The target is a winged helix-turn-helix transcriptional regulator: MDTMQKLSQERVEFAANMFKLLGHPLRLRIVELLDLQGEMTVTEIQTAVEEPQSTVSIYLNRMKTVGLLTSRREGNQSFYTLAEPKLRTLLDCLRGCPLDE

The starting minibinder is: SAEEERKRRLRRLIRFFEELYRPFIRIFIEELKRDGVEIEDEDKLVDVLAQAGLDAIEEYVKEEEREEVFEILKRIVRRRIRRARAQ

Predicted starting complex, target first:
């Protein structure tokens, strides 16, 4: 049937990137902070999660590379925000999903 | 014994993985259905998601355990996808 869509590699890669995010508590917390605060610098994120800046920077760059976050540079600071609207949907589901489903 | 403790540790890790990912897989499949998207190669989807899951928990998996864990994750992911598709 010509009307059926095929599962694109882009949707598969998005799901794979969500799997990677969900299994890593620090990355999940960073995404939650950005959801709540909107935009944060690397230093603000580092302070909130109490982790070394090098660790936070690596995770932010990985999430940016796969399209979950975006950043802008202002001076010598980088500001990160959520790039993918479906991240908020997933966060809402994780907060409200029953354990026994 | 050390082998029994290893198996107990892996079972806890796998249970954690399944409980965390179950609602996500359900939502993902429901979105595909809503959009009229067909999964033509279920095995490929399972492999990609199971590999992503293994990568996410790699800190808790010893190198010699990776193949074993990967096969278990594939079974879990496949089961959850098929269950979500049947709903």
């Amino acid at each position: 049937m010509d009307t059926m869509q095929k599962l694109s590699q882009e949707r598969v890669e998005f799901a794979a990137n969500m799997f990677k995010l969900l299994g890593h508590p620090l990355r999940l917390r960073i995404v939650e902070l950005l959801d709540l605060q909107g935009e944060m610098t690397v230093t603000e994120i580092q302070t909130a999660v109490e982790e070394p800046q090098s660790t936070v920077s690596i995770y932010l760059n990985r999430m940016k590379t796969v399209g979950l976050l975006t950043s802008r540079r202002e001076g010598n600071q980088s500001f990160y925000t959520l790039a993918e609207p479906k991240l908020r949907t997933l966060l809402d589901c994780l907060r409200g999903c029953p354990l026994d489903e | 014994s050390a082998e029994e403790e290893r198996k107990r540790r892996l079972r806890r890790l796998i249970r954690f993985f399944e409980e965390l990912y179950r609602p996500f897989i359900r939502i993902f499949i429901e979105e595909l259905k809503r959009d009229g998207v067909e999964i033509e190669d279920e095995d490929k989807l399972v492999d990609v998601l199971a590999q992503a899951g293994l990568d996410a928990i790699e800190e808790y998996v010893k190198e010699e355990e990776r193949e074993e864990v990967f096969e278990i994750l594939k079974r879990i992911v496949r089961r959850r996808i098929r269950r979500a598709r049947a709903q």

Every structure and binding effect described here is computed, not measured.

What does L49E do to the binder? It is predicted to bind more weakly. L49, in the binder's second helix, rests against the target's A15, A16 and F19, and with glutamate there the complex has no reliable pose. A charge is probably hard to accommodate on this nonpolar patch, so the starting design remains the parent sequence.

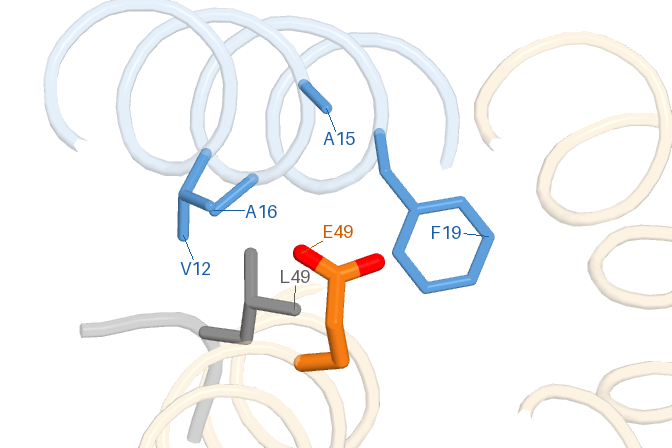
L49E beside the target's V12, A15, A16 and F19, with the old side chain in gray, the new one in orange and target residues in blue. In every panel, a dashed line is a polar contact in that particular model; the text counts only contacts that most of the models share.

How does F24I + L49V fare? Predicted binding weakens, and the pair is dropped. F24, in the binder's first helix, covers the target's A15, M18, F19, L22 and L90. Both replacements are hydrophobic but smaller, and may leave gaps around target F19. The new pose is too uncertain to check this, and neither edit can be singled out.

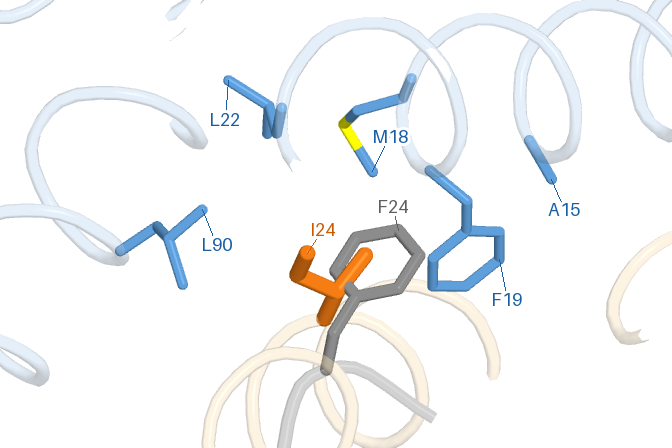
F24I with the target's A15, M18, F19, L22 and L90.

What happens with F28A? The design is expected to bind more weakly and is set aside. The binder's F28, one turn along from F24, lies against target A15. Alanine removes the ring and no dependable pose emerges, suggesting that bulk here helps seat the helix.

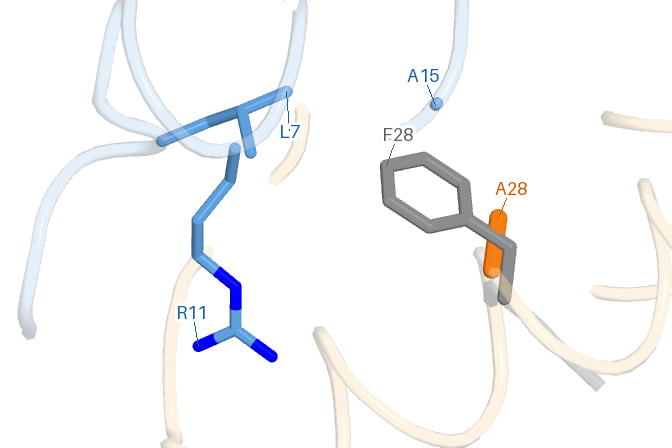
F28A, overlaid on the earlier pose, with the target's L7, R11 and A15.

What about E40I, in the loop after the binder's first helix? Binding is predicted to weaken, so the parent sequence stays. E40 sits against the target's K6, while the isoleucine variant cannot be placed with confidence. Losing a negative charge near a lysine could matter, although the original contact is not a salt bridge.

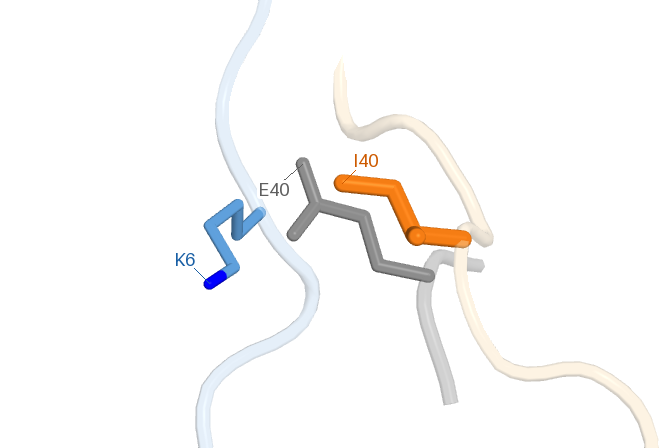
E40I next to the target's K6.

Where does F17N + E31D lead? This design is predicted to bind much more tightly and becomes the parent sequence. In the binder's first helix, F17 leans on target F19, whereas N17 only grazes F19 and G23. E31 hardly reaches the target's R11 and K86, but D31 forms a salt bridge with K86.

Nearby, binder F16 settles onto the target's G23, H24 and P25, while binder Y21 gives up its hydrogen bonds to the target backbone. The gain may come from this rearrangement, the charge pair or both.

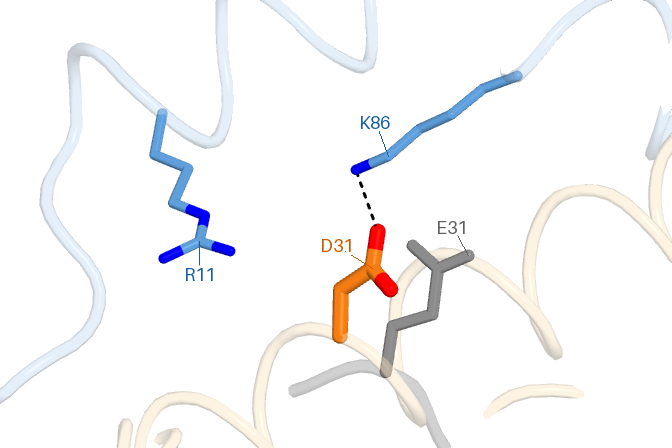
E31D with the target's R11 and K86.

What is the effect of I27A? A large loss of binding is predicted, and the edit is discarded. In the parent sequence, I27 reaches from the first helix to the target's T89 and L90. Alanine holds no lasting contact, the pose shifts, and binder F16 leaves target G23 and H24. The isoleucine seems to help fix the helix's position.

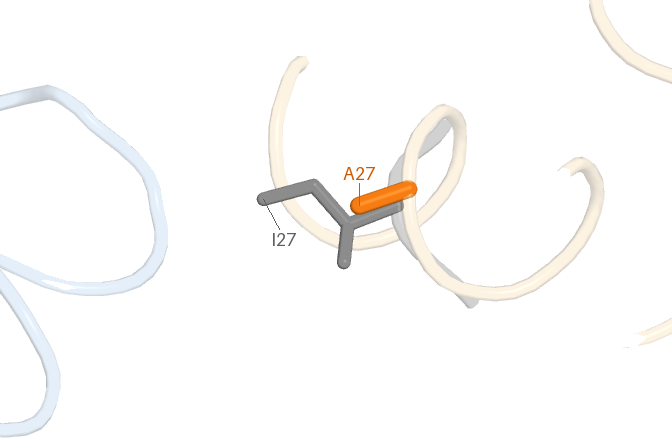
I27A, with the old binder overlaid on the new pose and no target residue near enough to draw.

How does the binder respond to F16V? It is predicted to bind more weakly, so F16 is kept. That ring spreads over the target's G23, H24, P25 and L28, while valine just brushes G23. Hydrophobicity alone appears insufficient here without the reach and flat face of a ring.

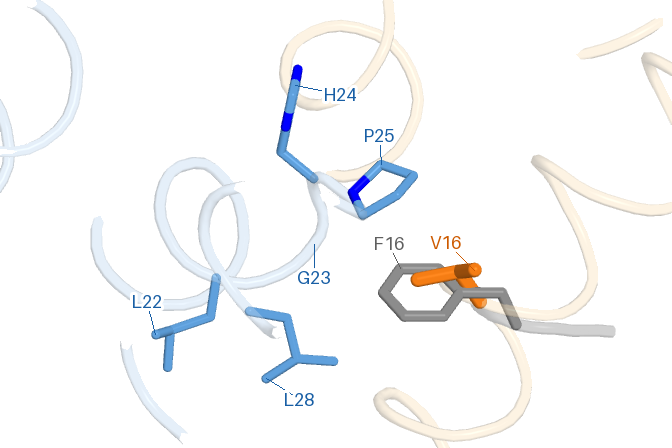
F16V with the target's L22, G23, H24, P25 and L28.

What comes of L20A + D31E? Modelled binding is much weaker, and the parent sequence stands. The binder's L20 nestles among the target's F19, L22, L90 and L94, but alanine scarcely meets L22. Binder position 31 also loses its salt bridge to target K86. Emptying a hydrophobic site is a plausible cause, though this step does not separate the edits.

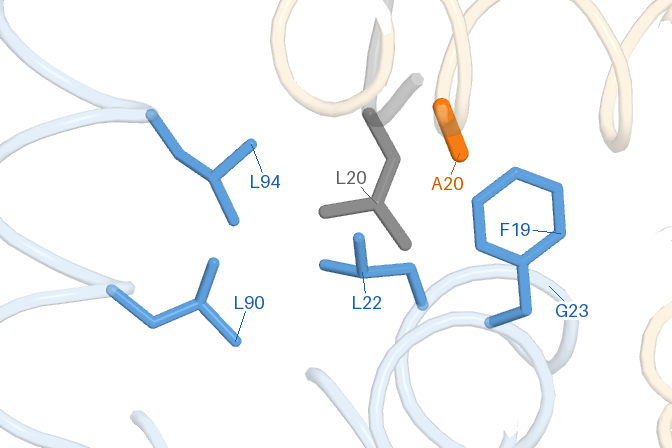
L20A with the target's F19, L22, G23, L90 and L94.

What does A56Y + R83Y bring? The predicted result is far weaker binding, and neither edit is kept. A56, in the binder's second helix, fits against target K20 and G23, and tyrosine retains only G23. Position 83, in the third helix, has no stable target contact either way. The binder's F16 and L20 also lose some packing, so the larger residue at 56 may be wedging the partners apart.

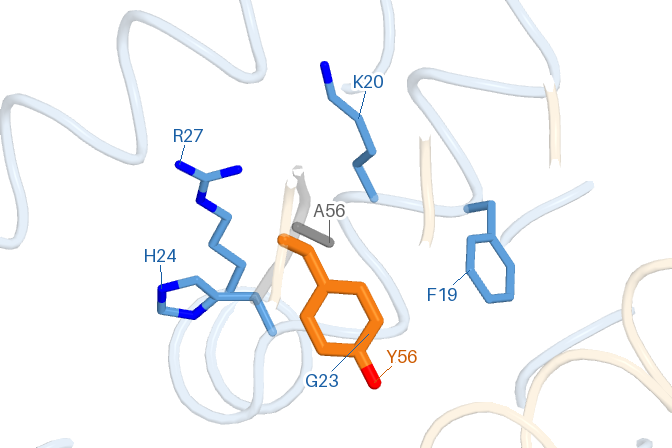
A56Y with the target's F19, K20, G23, H24 and R27.

How does L32F turn out? It is predicted to bind more tightly and becomes the parent sequence. Late in the binder's first helix, leucine touches the target's L7 and R11, while phenylalanine rests on R11, whose long side chain can suit an aromatic face.

Elsewhere, binder L13 meets target P25, and binder N17 gains packing on target F19 and a hydrogen bond to the backbone of target G23. The binder's loop loses contacts with target Q5. The benefit may therefore lie in how the whole helix sits.

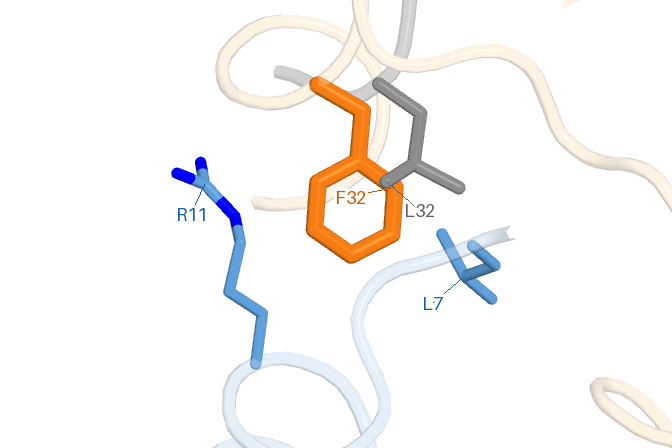
L32F with the target's L7 and R11.

What follows from L20F + R26W? Weaker binding is predicted, so the pair goes no further. The binder's F20 keeps the leucine's partners and adds the target's G23 and L28. Binder R26 only skims target C93, and tryptophan finds no steady partner. These contacts do not readily explain the loss.

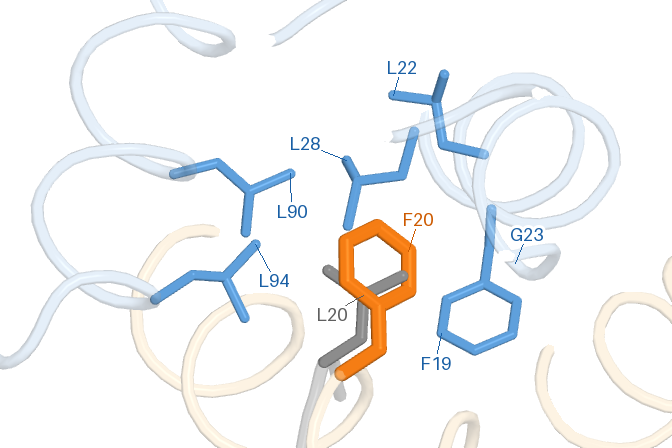
L20F with the target's F19, L22, G23, L28, L90 and L94.

How does F16N + G53Y compare with the parent sequence? It is expected to bind far more weakly and is rejected. Binder F16 lies across the target's G23, H24, P25, L28 and L99, and asparagine holds none of them. Position 53, in the binder's second helix, only grazes target F19 as either residue. The pose shifts too. Losing the ring fits the F16V result, but the added tyrosine may contribute.

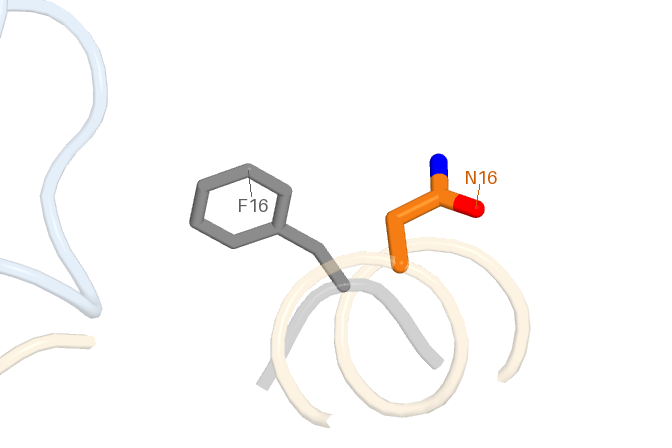
F16N, with the old binder overlaid on the new pose and no target residue within drawing range.

What happens with F24L + I39M? Predicted binding falls sharply, leaving the parent sequence in place. Leucine at binder position 24 keeps the target's M18, F19 and L90 but loses A15. In the binder's loop, M39 reaches target V12, where isoleucine has no steady contact. Packing around target F19 is reshuffled, with binder N17, L20 and A52 letting go and I25 and L49 moving in. The ring may fill this site better, though either edit could be responsible.

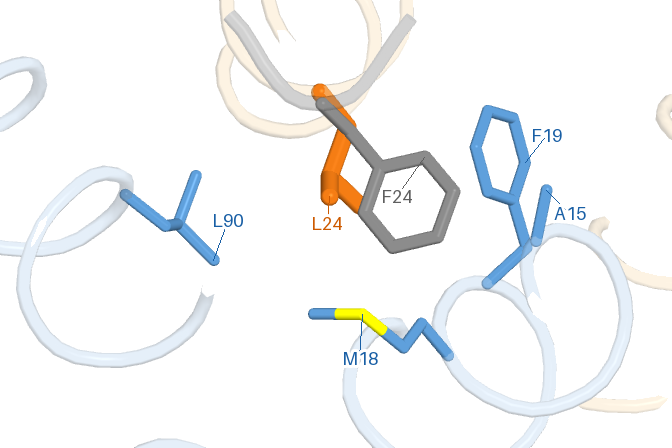
F24L with the target's A15, M18, F19 and L90.

What does E19S change? The design is predicted to bind much more weakly, so the binder keeps E19. Both side chains make only glancing contact with the target's L94 and L99, which does not explain the result. Binder L13 loses target P25 and binder N17 loses its hydrogen bond, hinting at an indirect effect, perhaps because serine favors a helix less than glutamate does.

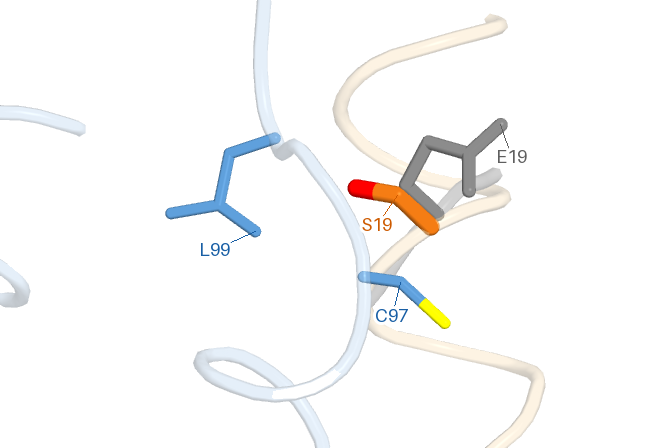
E19S near the target's C97 and L99.

How does F28Y, which adds a hydroxyl group, fare? Binding is computed to be much weaker, and the edit is dropped. The binder's F28 now sits among the target's F14, A15, M18 and K86. Tyrosine loses F14, and binder D35 and L49 lose packing on target R11 and A15, respectively. Together with F28A, this suggests a site that needs bulk but has little tolerance for a polar tip.

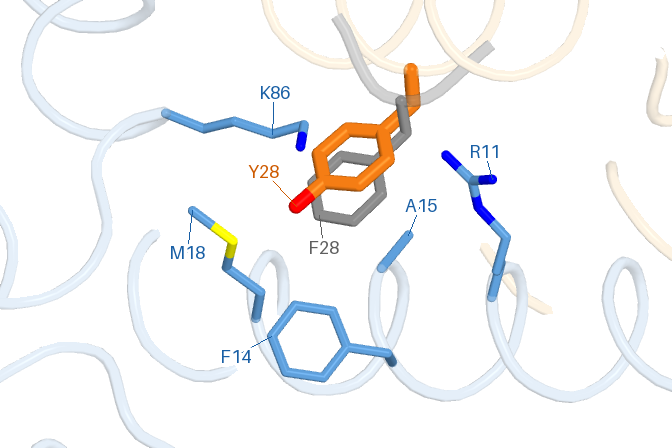
F28Y with the target's R11, F14, A15, M18 and K86.

What about V37A, in the binder's loop? It is predicted to weaken binding and is not carried forward. Valine barely meets target S8, and alanine makes similarly faint contact with the target's M4, S8 and R11. Binder I27 also slips off target K86. The direct contacts say little, but valine may help shape the loop.

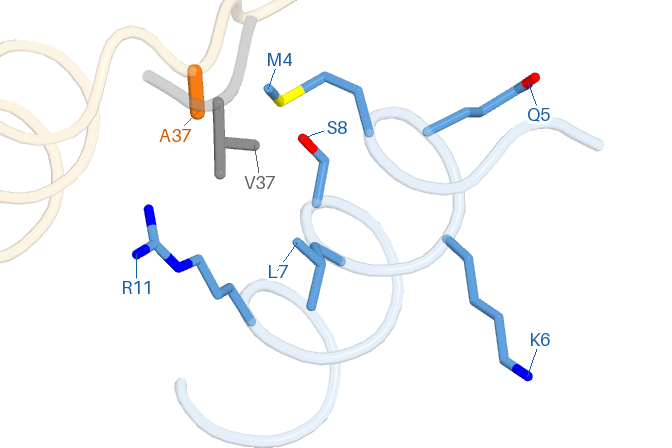
V37A with the target's M4, Q5, K6, L7, S8 and R11.

What does L20F do alone? Predicted binding is again weaker, so the binder retains L20. The ring adds the target's G23 and L28 to the leucine's F19, L22, L90 and L94, and the loss appears without R26W. Touching more of the target need not mean fitting it better, and leucine may simply match this space more closely.

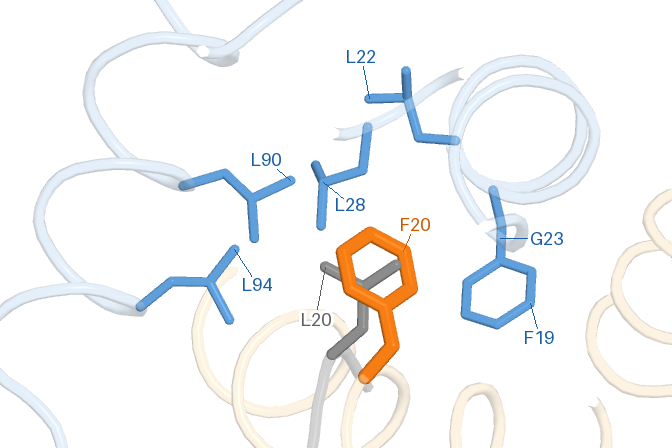
L20F as a single edit, with the target's F19, L22, G23, L28, L90 and L94.

And D31E by itself? This step is predicted to tighten binding and gives the new parent sequence. The binder's D31 forms a salt bridge with target K86, while the longer glutamate bridges to both R11 and K86. E31 makes neither bridge in the starting design or alongside L20A, so its value appears to depend on its surroundings. The result also points toward L20A as the main liability in that earlier pair, although the parent sequence has since gained F32.

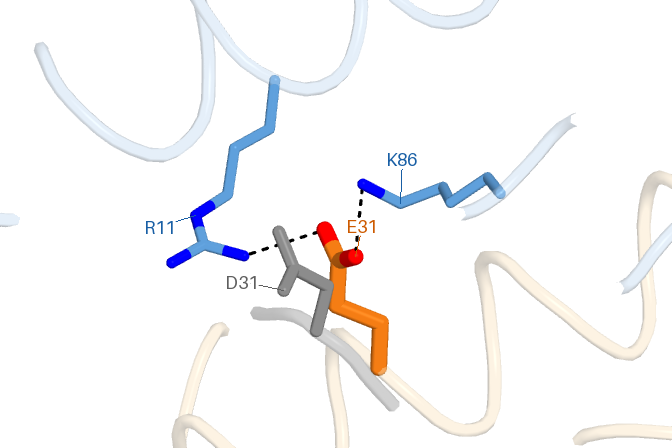
D31E with the target's R11 and K86.

What is the outcome of A52E + Y60S? The design is predicted to bind far more weakly and is not kept. In the binder's second helix, A52 tucks against the target's A16, F19 and K20, while Y60 only brushes target H24. The variant has no trustworthy pose. A larger, charged residue at the close-fitting position 52 is the likelier cause, but the edits are not tested separately.

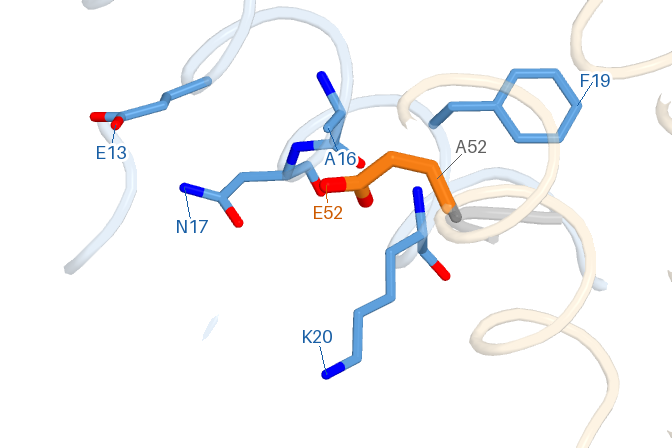
A52E, overlaid on the earlier pose, with the target's E13, A16, N17, F19 and K20.

The best design overall is the parent sequence that emerges from D31E: SAEEERKRRLRRLIRFNEELYRPFIRIFIEEFKRDGVEIEDEDKLVDVLAQAGLDAIEEYVKEEEREEVFEILKRIVRRRIRRARAQ

It differs from the start by F17N + L32F, since position 31 has returned to glutamate. It is predicted to bind much more tightly than the starting design, with a confidently modelled interface.

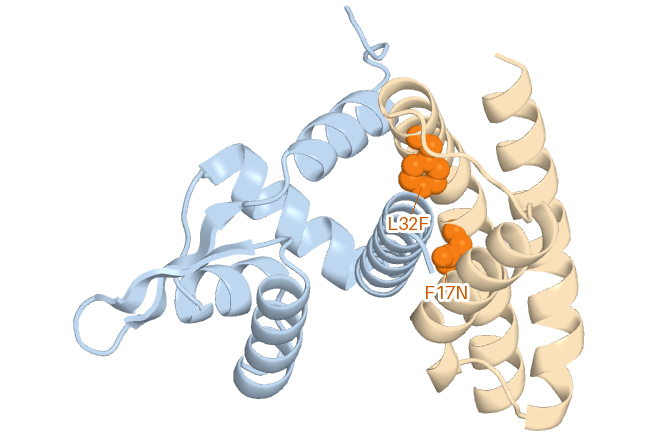
The whole final complex, with the target in pale blue, the binder in pale orange and side chains that differ from the start as orange spheres.

For this target, the predictions favor a binder helix that lays well-fitted hydrophobic side chains along the surface formed by the target's A15, M18, F19, L22 and L90. On the binder, that means leucine at 20, isoleucine at 27 and phenylalanine at 28, with F24 supported only by paired edits. F16 extends the interface over target G23 to P25, and F32 covers target R11 and V12.

Polar contacts flank this core. The favored binder has N17 hydrogen bonding to the backbone of target G23, E31 pairing with the target's R11 and K86, and D35 also pairing with R11. Its second helix offers nonpolar L45, V48 and L49 to target V12 and A15, and small alanines at 52 and 56 where it passes close to target K20.

The predictions argue against shrinking the binder's hydrophobic anchors, enlarging L20, adding a hydroxyl at 28 or placing a charge at 49. Paired edits also caution against larger residues at 52 and 56. Finally, they favor keeping the binder's E19 and V37, a reminder that residues with little direct contact can still matter.